# Fitting a minibinder to a NUDIX hydrolase

A site built from strands and loops poses a mixed chemical problem: backbone groups, nonpolar side chains and charges lie close together, and a binder must compensate for the water it displaces from each. Here the site belongs to a NUDIX hydrolase from unclassified Halobacteriales, and its partner is an 88-residue minibinder. All structures and changes in binding are predicted, not measured.

Target sequence: MDHDTTTTWSVQGDAVVDGNTSASPQNESLVIRQGAKALVRDDDEVLLVTERRDDGSTFCTLPGGGVEAGESRQECLQREYREELNCRVDVGPPVGTCLYHHQTLPNTATVYTVFEATPAGRPRPNPRENVVACHWQDPNAPPAETLEPFQRVLANISE

Starting binder: SEEEEELTEEEAAELLEKLISFGTDDEYKIVNVTFENLISLIKLVASSDDFDKETRKENFELLRALINAIRNEDIKKELLELIAEAEQ

Computed backbone of the complex, before any changes:
């Protein structure tokens, strides 16, 4: 495939939060799941969301989430965007991928596909989904609390 | 069988292709990869004549990324060391 689309592989640096679960110490397999994230552009900026963790800390990421059984990646993104930002979205072509290591799920990784996306209206963060803000950002200078795999994706698909 | 921990070379190649294409396929899927499957994949990537040097490096980086999702630090360390030995 000779597209400008890039595949980003990353290693989540810290596995600190769930290292203490009382689950079986010998998990014999990894679970690899699909996810979808939206790249929404306005001129030279992209839309990021700020999410809050249970401990009150925050992080930035692209809108989206994990694919559920019975839906496509595009249907997942439409559902997640509506839940997180109270807005419909038209899903365009894929522009990148990355692998995300879950700190809260044992031996689980999600391969996120990043799709170009066009919202049908103004996004409104949904605090019930732990989305506390959304904001336009220079993809080459995202907030420091942006999840590292998505920092790399944003750098690779600038422009 | 219940004791089928090791993949044949053909099975390992099929699994590797599935993992490589995972993010670009349109079909919903969840893939379970056992730690023994990871060992078979490492052996395949190390020994296959089908990979040039750059592709072999990319495939090892994919496997390293997957292994880093393992919670058990002893198992993670053993598998990462196996990749490092295989790259030599």
């Amino acid at each position: 495939m000779d597209h400008d689309t890039t595949t980003t592989w990353s290693v989540q640096g810290d596995a600190v939060v769930d290292g203490n679960t009382s689950a079986s110490p010998q998990n014999e397999s990894l679970v690899i799941r699909q996810g979808a994230k939206a790249l929404v552009r306005d001129d030279d900026e992209v839309l990021l969301v700020t999410e809050r963790r249970d401990d009150g800390s925050t992080f930035c990421t692209l809108p989206g989430g994990g694919v559920e059984a019975g839906e496509s990646r595009q249907e997942c993104l439409q559902r997640e965007y509506r839940e997180e930002l109270n807005c419909r979205v038209d899903v365009g072509p894929p522009v990148g991928t990355c692998l995300y290591h879950h700190q809260t799920l044992p031996n689980t990784a999600t391969v996120y596909t990043v799709f170009e996306a066009t919202p049908a209206g103004r996004p409104r963060p949904n605090p019930r989904e732990n989305v506390v803000a959304c904001h336009w950002q220079d993809p080459n200078a995202p907030p420091a609390e942006t999840l590292e795999p998505f920092q790399r994706v944003l750098a690779n698909i600038s422009e | 069988s219940e004791e089928e921990e090791e993949l044949t070379e053909e099975e390992a190649a099929e699994l590797l292709e599935k993992l490589i294409s995972f993010g670009t396929d349109d079909e919903y899927k969840i893939v379970n990869v056992t730690f023994e499957n990871l060992i078979s994949l490492i052996k395949l990537v190390a020994s296959s004549d089908d990979f040039d040097k750059e592709t072999r490096k990319e495939n090892f980086e994919l496997l390293r990324a997957l292994i880093n999702a393992i919670r058990n630090e002893d198992i993670k360390k053993e598998l990462l060391e196996l990749i490092a030995e295989a790259e030599q």

Each variant is made from the incumbent, the best design so far. Mutations always refer to the binder.

## The first helix, its loop and the neighbouring contacts

Problem: Is L19Q/D26G, in helix 1 and the following loop, a predicted gain in affinity?

Solution: No, predicted affinity falls sharply. Binder D26 forms a salt bridge with target R73, while binder L19 grazes target W9 and I32. The variant cannot be placed reliably. Glycine removes the charge and may loosen the loop, though glutamine could share the blame.

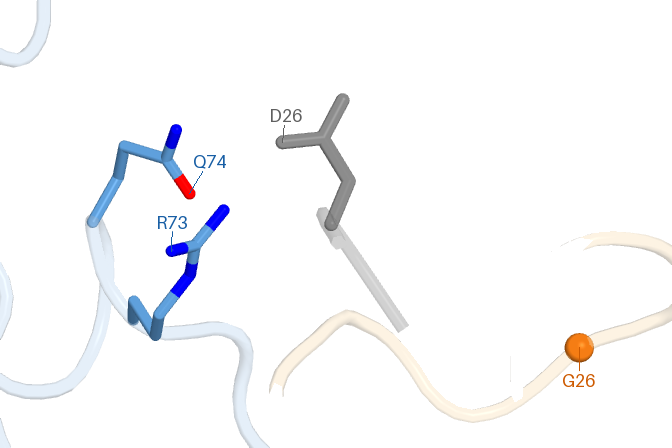
D26G overlaid on the earlier pose near target R73 and Q74, with the old side chain gray, the new one orange and target residues blue. Only one of the repeated predictions is pictured each time, with dashes for its possible hydrogen bonds; the text follows the consensus of the predictions, so the two can differ.

Problem: Does V31F/T34R/F35Y/N72W, spanning the strand, helix 2 and loops, make a better or a worse binder?

Solution: A worse one, by prediction. Binder F31 keeps the backbone hydrogen bond to target I32 and adds packing, while binder Y35 gains hydrogen bonds to target S29 and N107. The other two new residues make only glancing contact. The pose shifts, and the added contacts do not explain the decline.

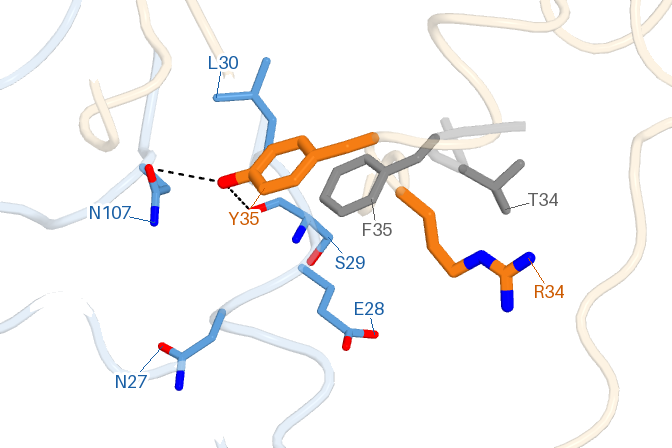
F35Y/T34R with target N27, E28, S29, L30 and N107.

Problem: Would you keep or drop L66R/A69L, both in helix 3?

Solution: Drop it; modelled binding suffers badly. Leucine extends binder position 69 from target H101 to L30 and A109 as well. Arginine at 66 retains target I32 but loses L99, and binder L62 leaves target W9. A charge among nonpolar side chains plausibly outweighs the new packing.

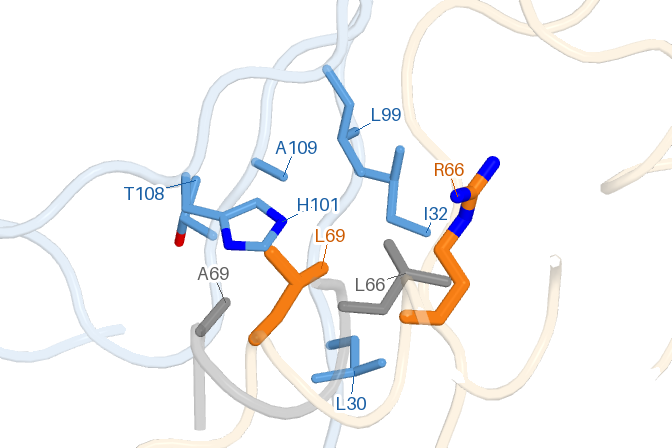
L66R/A69L with target L30, I32, L99, H101 and A109.

Problem: Is binding diminished by D26M/I30L, in the loop and strand?

Solution: Yes, predicted binding is diminished. Binder L30 keeps contact with target R33 and adds V31, but methionine at 26 cannot form the salt bridge to target R73. Binder D25 takes over that pairing, which may cushion the loss.

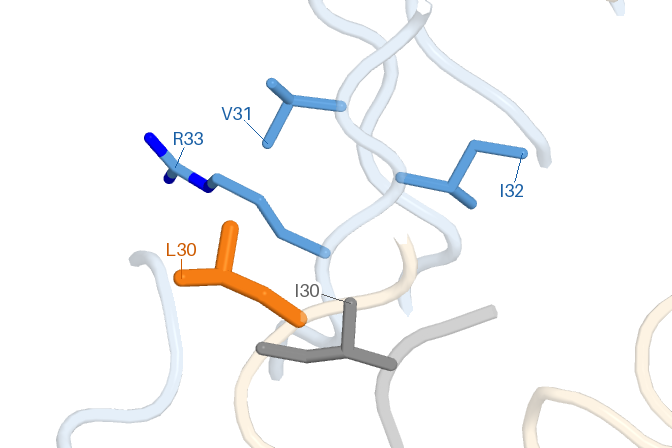
I30L with target V31, I32 and R33.

Problem: Does F22W/N68Q/A69K/N72D, in helix 1 and around the end of helix 3, raise affinity?

Solution: No, computed affinity drops steeply, with no dependable bound arrangement. In the incumbent, F22 nestles against target I32, R33, Q34 and V111, and binder A69 meets target H101. Tryptophan may crowd the first site and lysine may bury a charge at the second, but their effects cannot be separated.

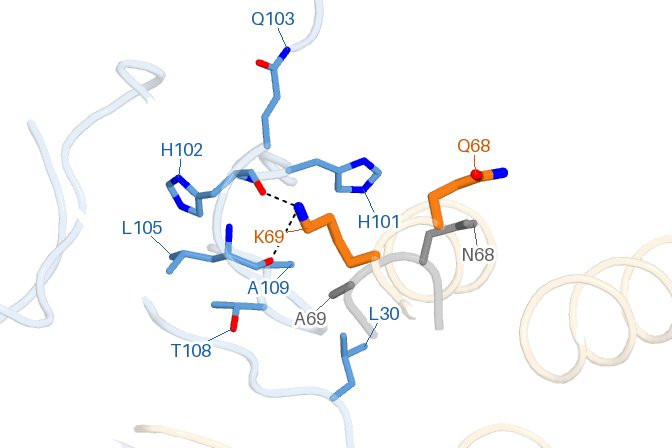
N68Q/A69K with target L30, H101, H102, Q103 and A109.

## The paired strands and their surroundings

Problem: Is the binder better or worse with V33F/N68V, in the strand and helix 3?

Solution: Far worse in the prediction, and its placement is uncertain. Binder V33 pairs its backbone with target L30, whereas binder N68 only brushes target V11 and H101. Valine suits a strand, and a bulky ring may hold the backbones apart.

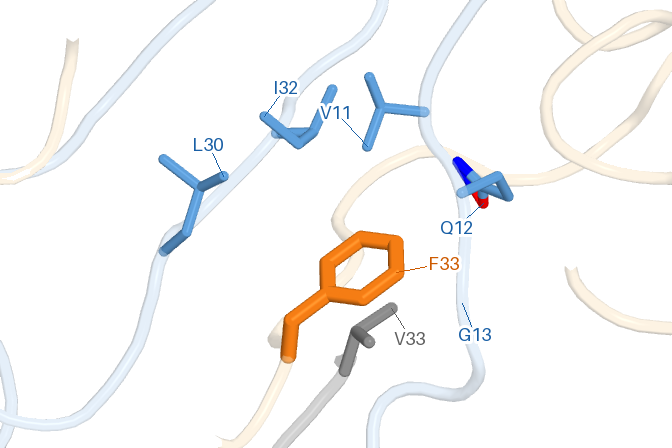
V33F with target V11, Q12, G13, L30 and I32.

Problem: Should V33E/T34I, at the end of the strand, be kept or dropped?

Solution: Dropped; expected binding suffers greatly, and no convincing complex emerges. Binder T34 merely skims target E28 and S29, so suspicion falls on position 33. Glutamate there would bring a charge near target L30 and I32, possibly upsetting the strand pairing.

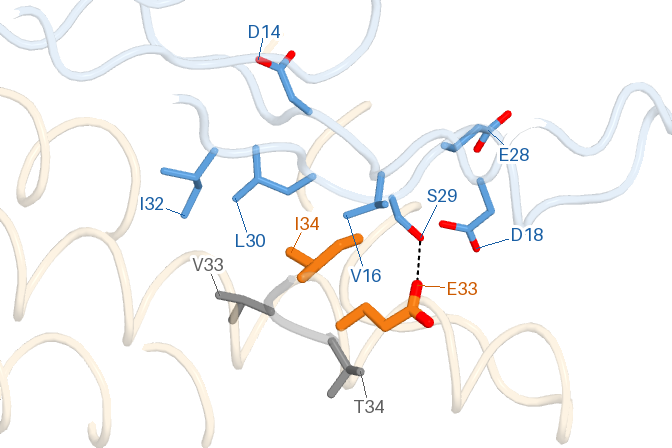
V33E/T34I with target E28, S29, L30 and I32.

Problem: Does K29F/V31A, just before and within the strand, weaken binding?

Solution: Yes, modelled binding weakens. Both backbone hydrogen bonds survive, from binder 29 to target Q34 and from binder 31 to target I32. The pose shifts and binder L66 gains target L30, so the contacts offer no clear cause. Alanine's lower strand preference may contribute.

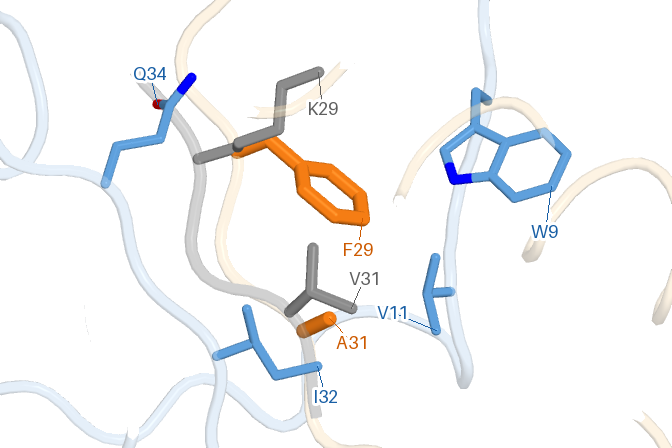
K29F/V31A with target W9, V11, I32 and Q34, the old binder overlaid on the new pose.

Problem: Is G23W/V33Y/F35L/I67Y, spread over three helices and the strand, a gain-of-affinity combination?

Solution: No, predicted affinity is much reduced, and the binding pose is unresolved. In the incumbent, the G23 backbone bonds to target R73 and T113, binder V33 and F35 pair with target L30 and E28 respectively, and binder I67 grazes target L30. Large aromatics at 23, 33 or 67 may overfill these spaces.

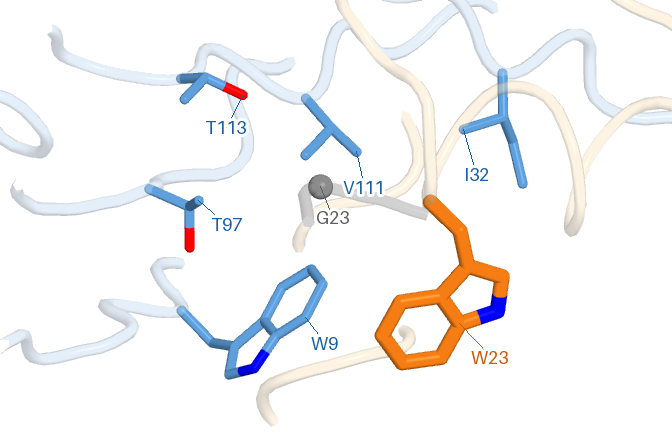
G23W overlaid on the earlier pose with target W9, I32, T97, V111 and T113.

## The flanking loops and helices

Problem: Do the loop mutations Y28P/R71E make a better or a worse binder?

Solution: A better one by prediction, and it becomes the incumbent. Proline gives up tyrosine's packing against target V67 and A69. Binder E71 loses target D18 but keeps P106 and the backbone bond to N107. Elsewhere, binder V33 and A65 gain packing against target I32 and L99 respectively, and binder A69 pairs its backbone with target N107. Proline may stiffen its loop and help seat the binder, though either mutation could be responsible.

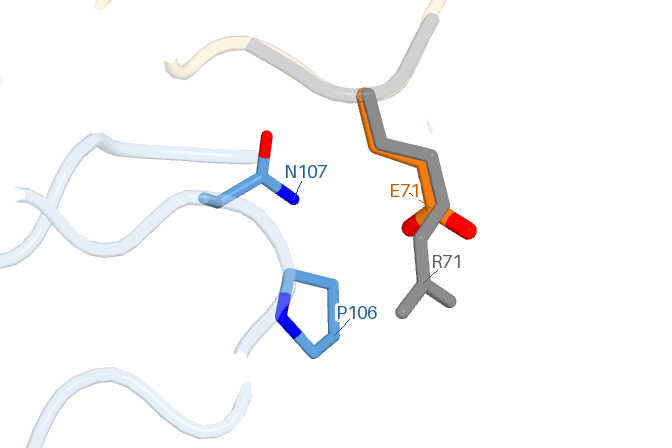
R71E with target P106 and N107, the old binder overlaid on the new pose.

Problem: Would you keep E11I/E14N/E27K/L66A, in helix 1, its loop and helix 3?

Solution: Drop it; computed binding suffers heavily, leaving no trustworthy pose. Binder E11 and E14 have no lasting target contact, and binder E27 only brushes target Q34. Binder L66, however, rests against target I32 and L99, so shortening it probably leaves a hydrophobic gap.

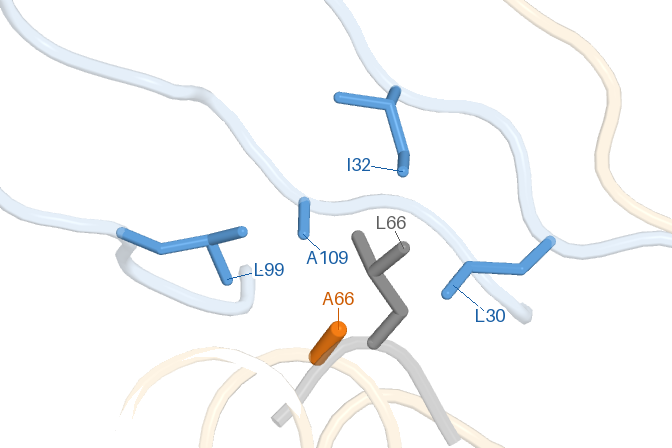
L66A with target L30, I32, L99 and A109.

Problem: Is binding diminished in F22M/G23I/F35P/E61D, across helices 1 to 3?

Solution: No, predicted binding is enhanced, and this variant is carried forward. Binder M22 keeps target I32, R33 and Q34 but releases V111. Binder I23 now covers target V111 and T97 while retaining its backbone bonds, suggesting that the neighbours share this surface well. Binder P35 keeps target E28 but loses S29, and binder D61 has no steady partner. As the pose shifts, binder D26 adds contacts to target S72 and the R73 backbone, while the recent gains at binder V33 and A69 lapse. No single mutation can claim the credit.

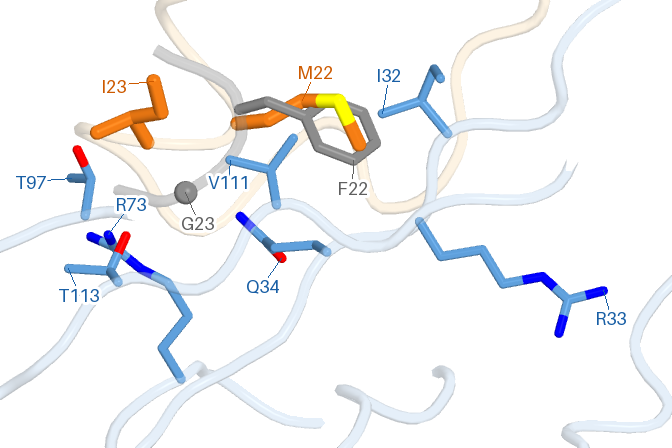
F22M/G23I with target I32, Q34, R73, T97 and V111, the old binder overlaid on the new pose.

Problem: Does I23D/D26Q/T34W/L38Q, in helices 1 and 2 and the intervening loops, improve affinity?

Solution: No, expected affinity plunges, and the binder finds no reliable placement. Aspartate puts a charge where binder I23 meets target T97 and V111, and glutamine at 26 forfeits the salt bridge to target R73. These seem likelier causes than the changes at binder T34 and L38, which hardly reach the target.

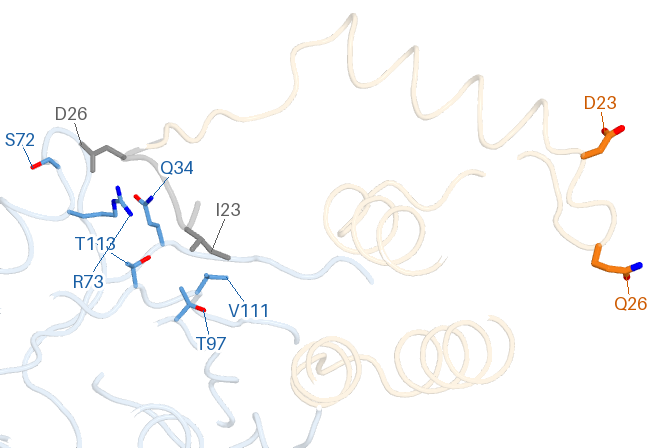
I23D/D26Q overlaid on the earlier pose with target S72, R73, T97 and V111.

## The strand and the face of helix 3

Problem: Is the binder better or worse with N32G/E87Y, in the strand and helix 4?

Solution: Neither; predicted binding stays comparable, and the incumbent stands. Glycine turns a glancing contact into a backbone bond with target L30, while position 87 remains unengaged. The shifted pose adds contacts elsewhere but separates binder I23 from target V111 and T113, so gains and losses may cancel.

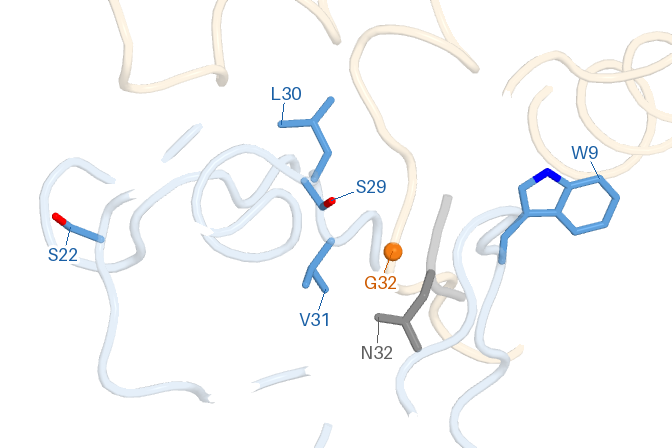
N32G with target S29, L30 and V31.

Problem: Should L62F/A69V, both in helix 3, be kept or dropped?

Solution: Kept; modelled binding improves, making this the incumbent. With a shift in pose, binder F62 lies against target W9, which leucine no longer holds. Binder V69 retains target H101 and adds L30, N107, T108 and A109. Aromatic packing and better filling of space could both help, although neither is tested alone.

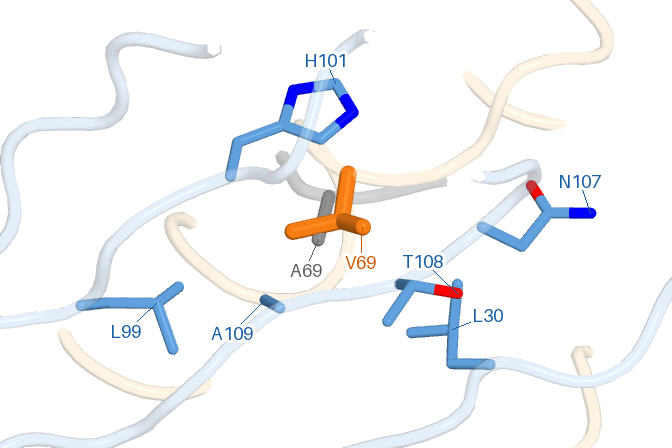
A69V with target L30, H101, N107, T108 and A109.

Problem: Does D26H/D61A/L66D/V69R, in the loop after helix 1 and in helix 3, diminish binding?

Solution: Yes, predicted binding is greatly diminished, with no credible pose. Binder D61 only skims target W9, but histidine at 26 removes the acidic partner of target R73. Charges also replace binder L66 and V69, whose packing against target residues including I32, L99 and L30 probably depends on their being nonpolar.

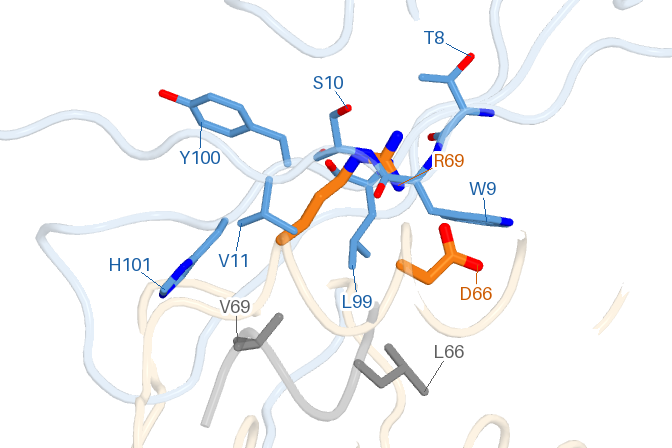
L66D/V69R overlaid on the earlier pose with target W9, V11, L99 and H101.

## The whole interface

The best design carries F22M/G23I/Y28P/F35P/E61D/L62F/A69V/R71E and is predicted to bind far better than the start.

Final binder: SEEEEELTEEEAAELLEKLISMITDDEPKIVNVTPENLISLIKLVASSDDFDKETRKENFDFLRALINVIENEDIKKELLELIAEAEQ

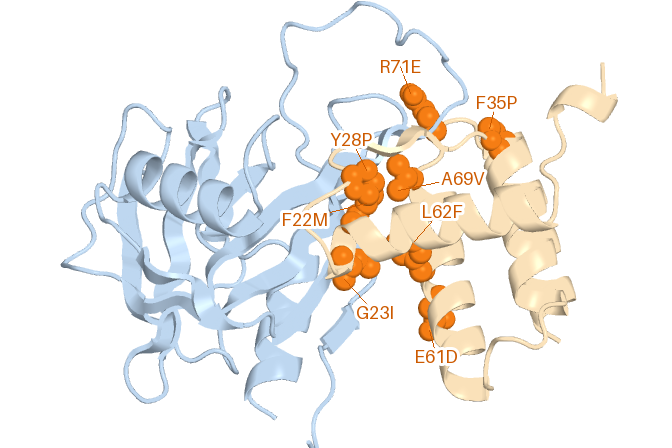
The final complex, with the target pale blue, the binder pale orange and side chains that differ from the start as orange spheres.

The predictions favor a binder strand paired with target L30 and I32, with valines at binder 31 and 33, flanked by fitted hydrophobic side chains. Binder M22 and I23 together cover target I32, T97 and V111. On helix 3, an aromatic at 62 meets target W9, leucine at 66 meets target I32 and L99, and valine at 69 fills the space by target L30 and H101. At the rim, aspartate at 26 pairs with target R73, and binder P28, P35 and E71 are accommodated.

Because the mutations come in groups, the warnings are inferences. The predictions disfavor charges at binder 23, 33, 66 and 69, tryptophan at 22 or 23, aromatics at 31 or 33, shortening L66 and removing the acid at 26. Extra contacts alone do not ensure stronger predicted binding.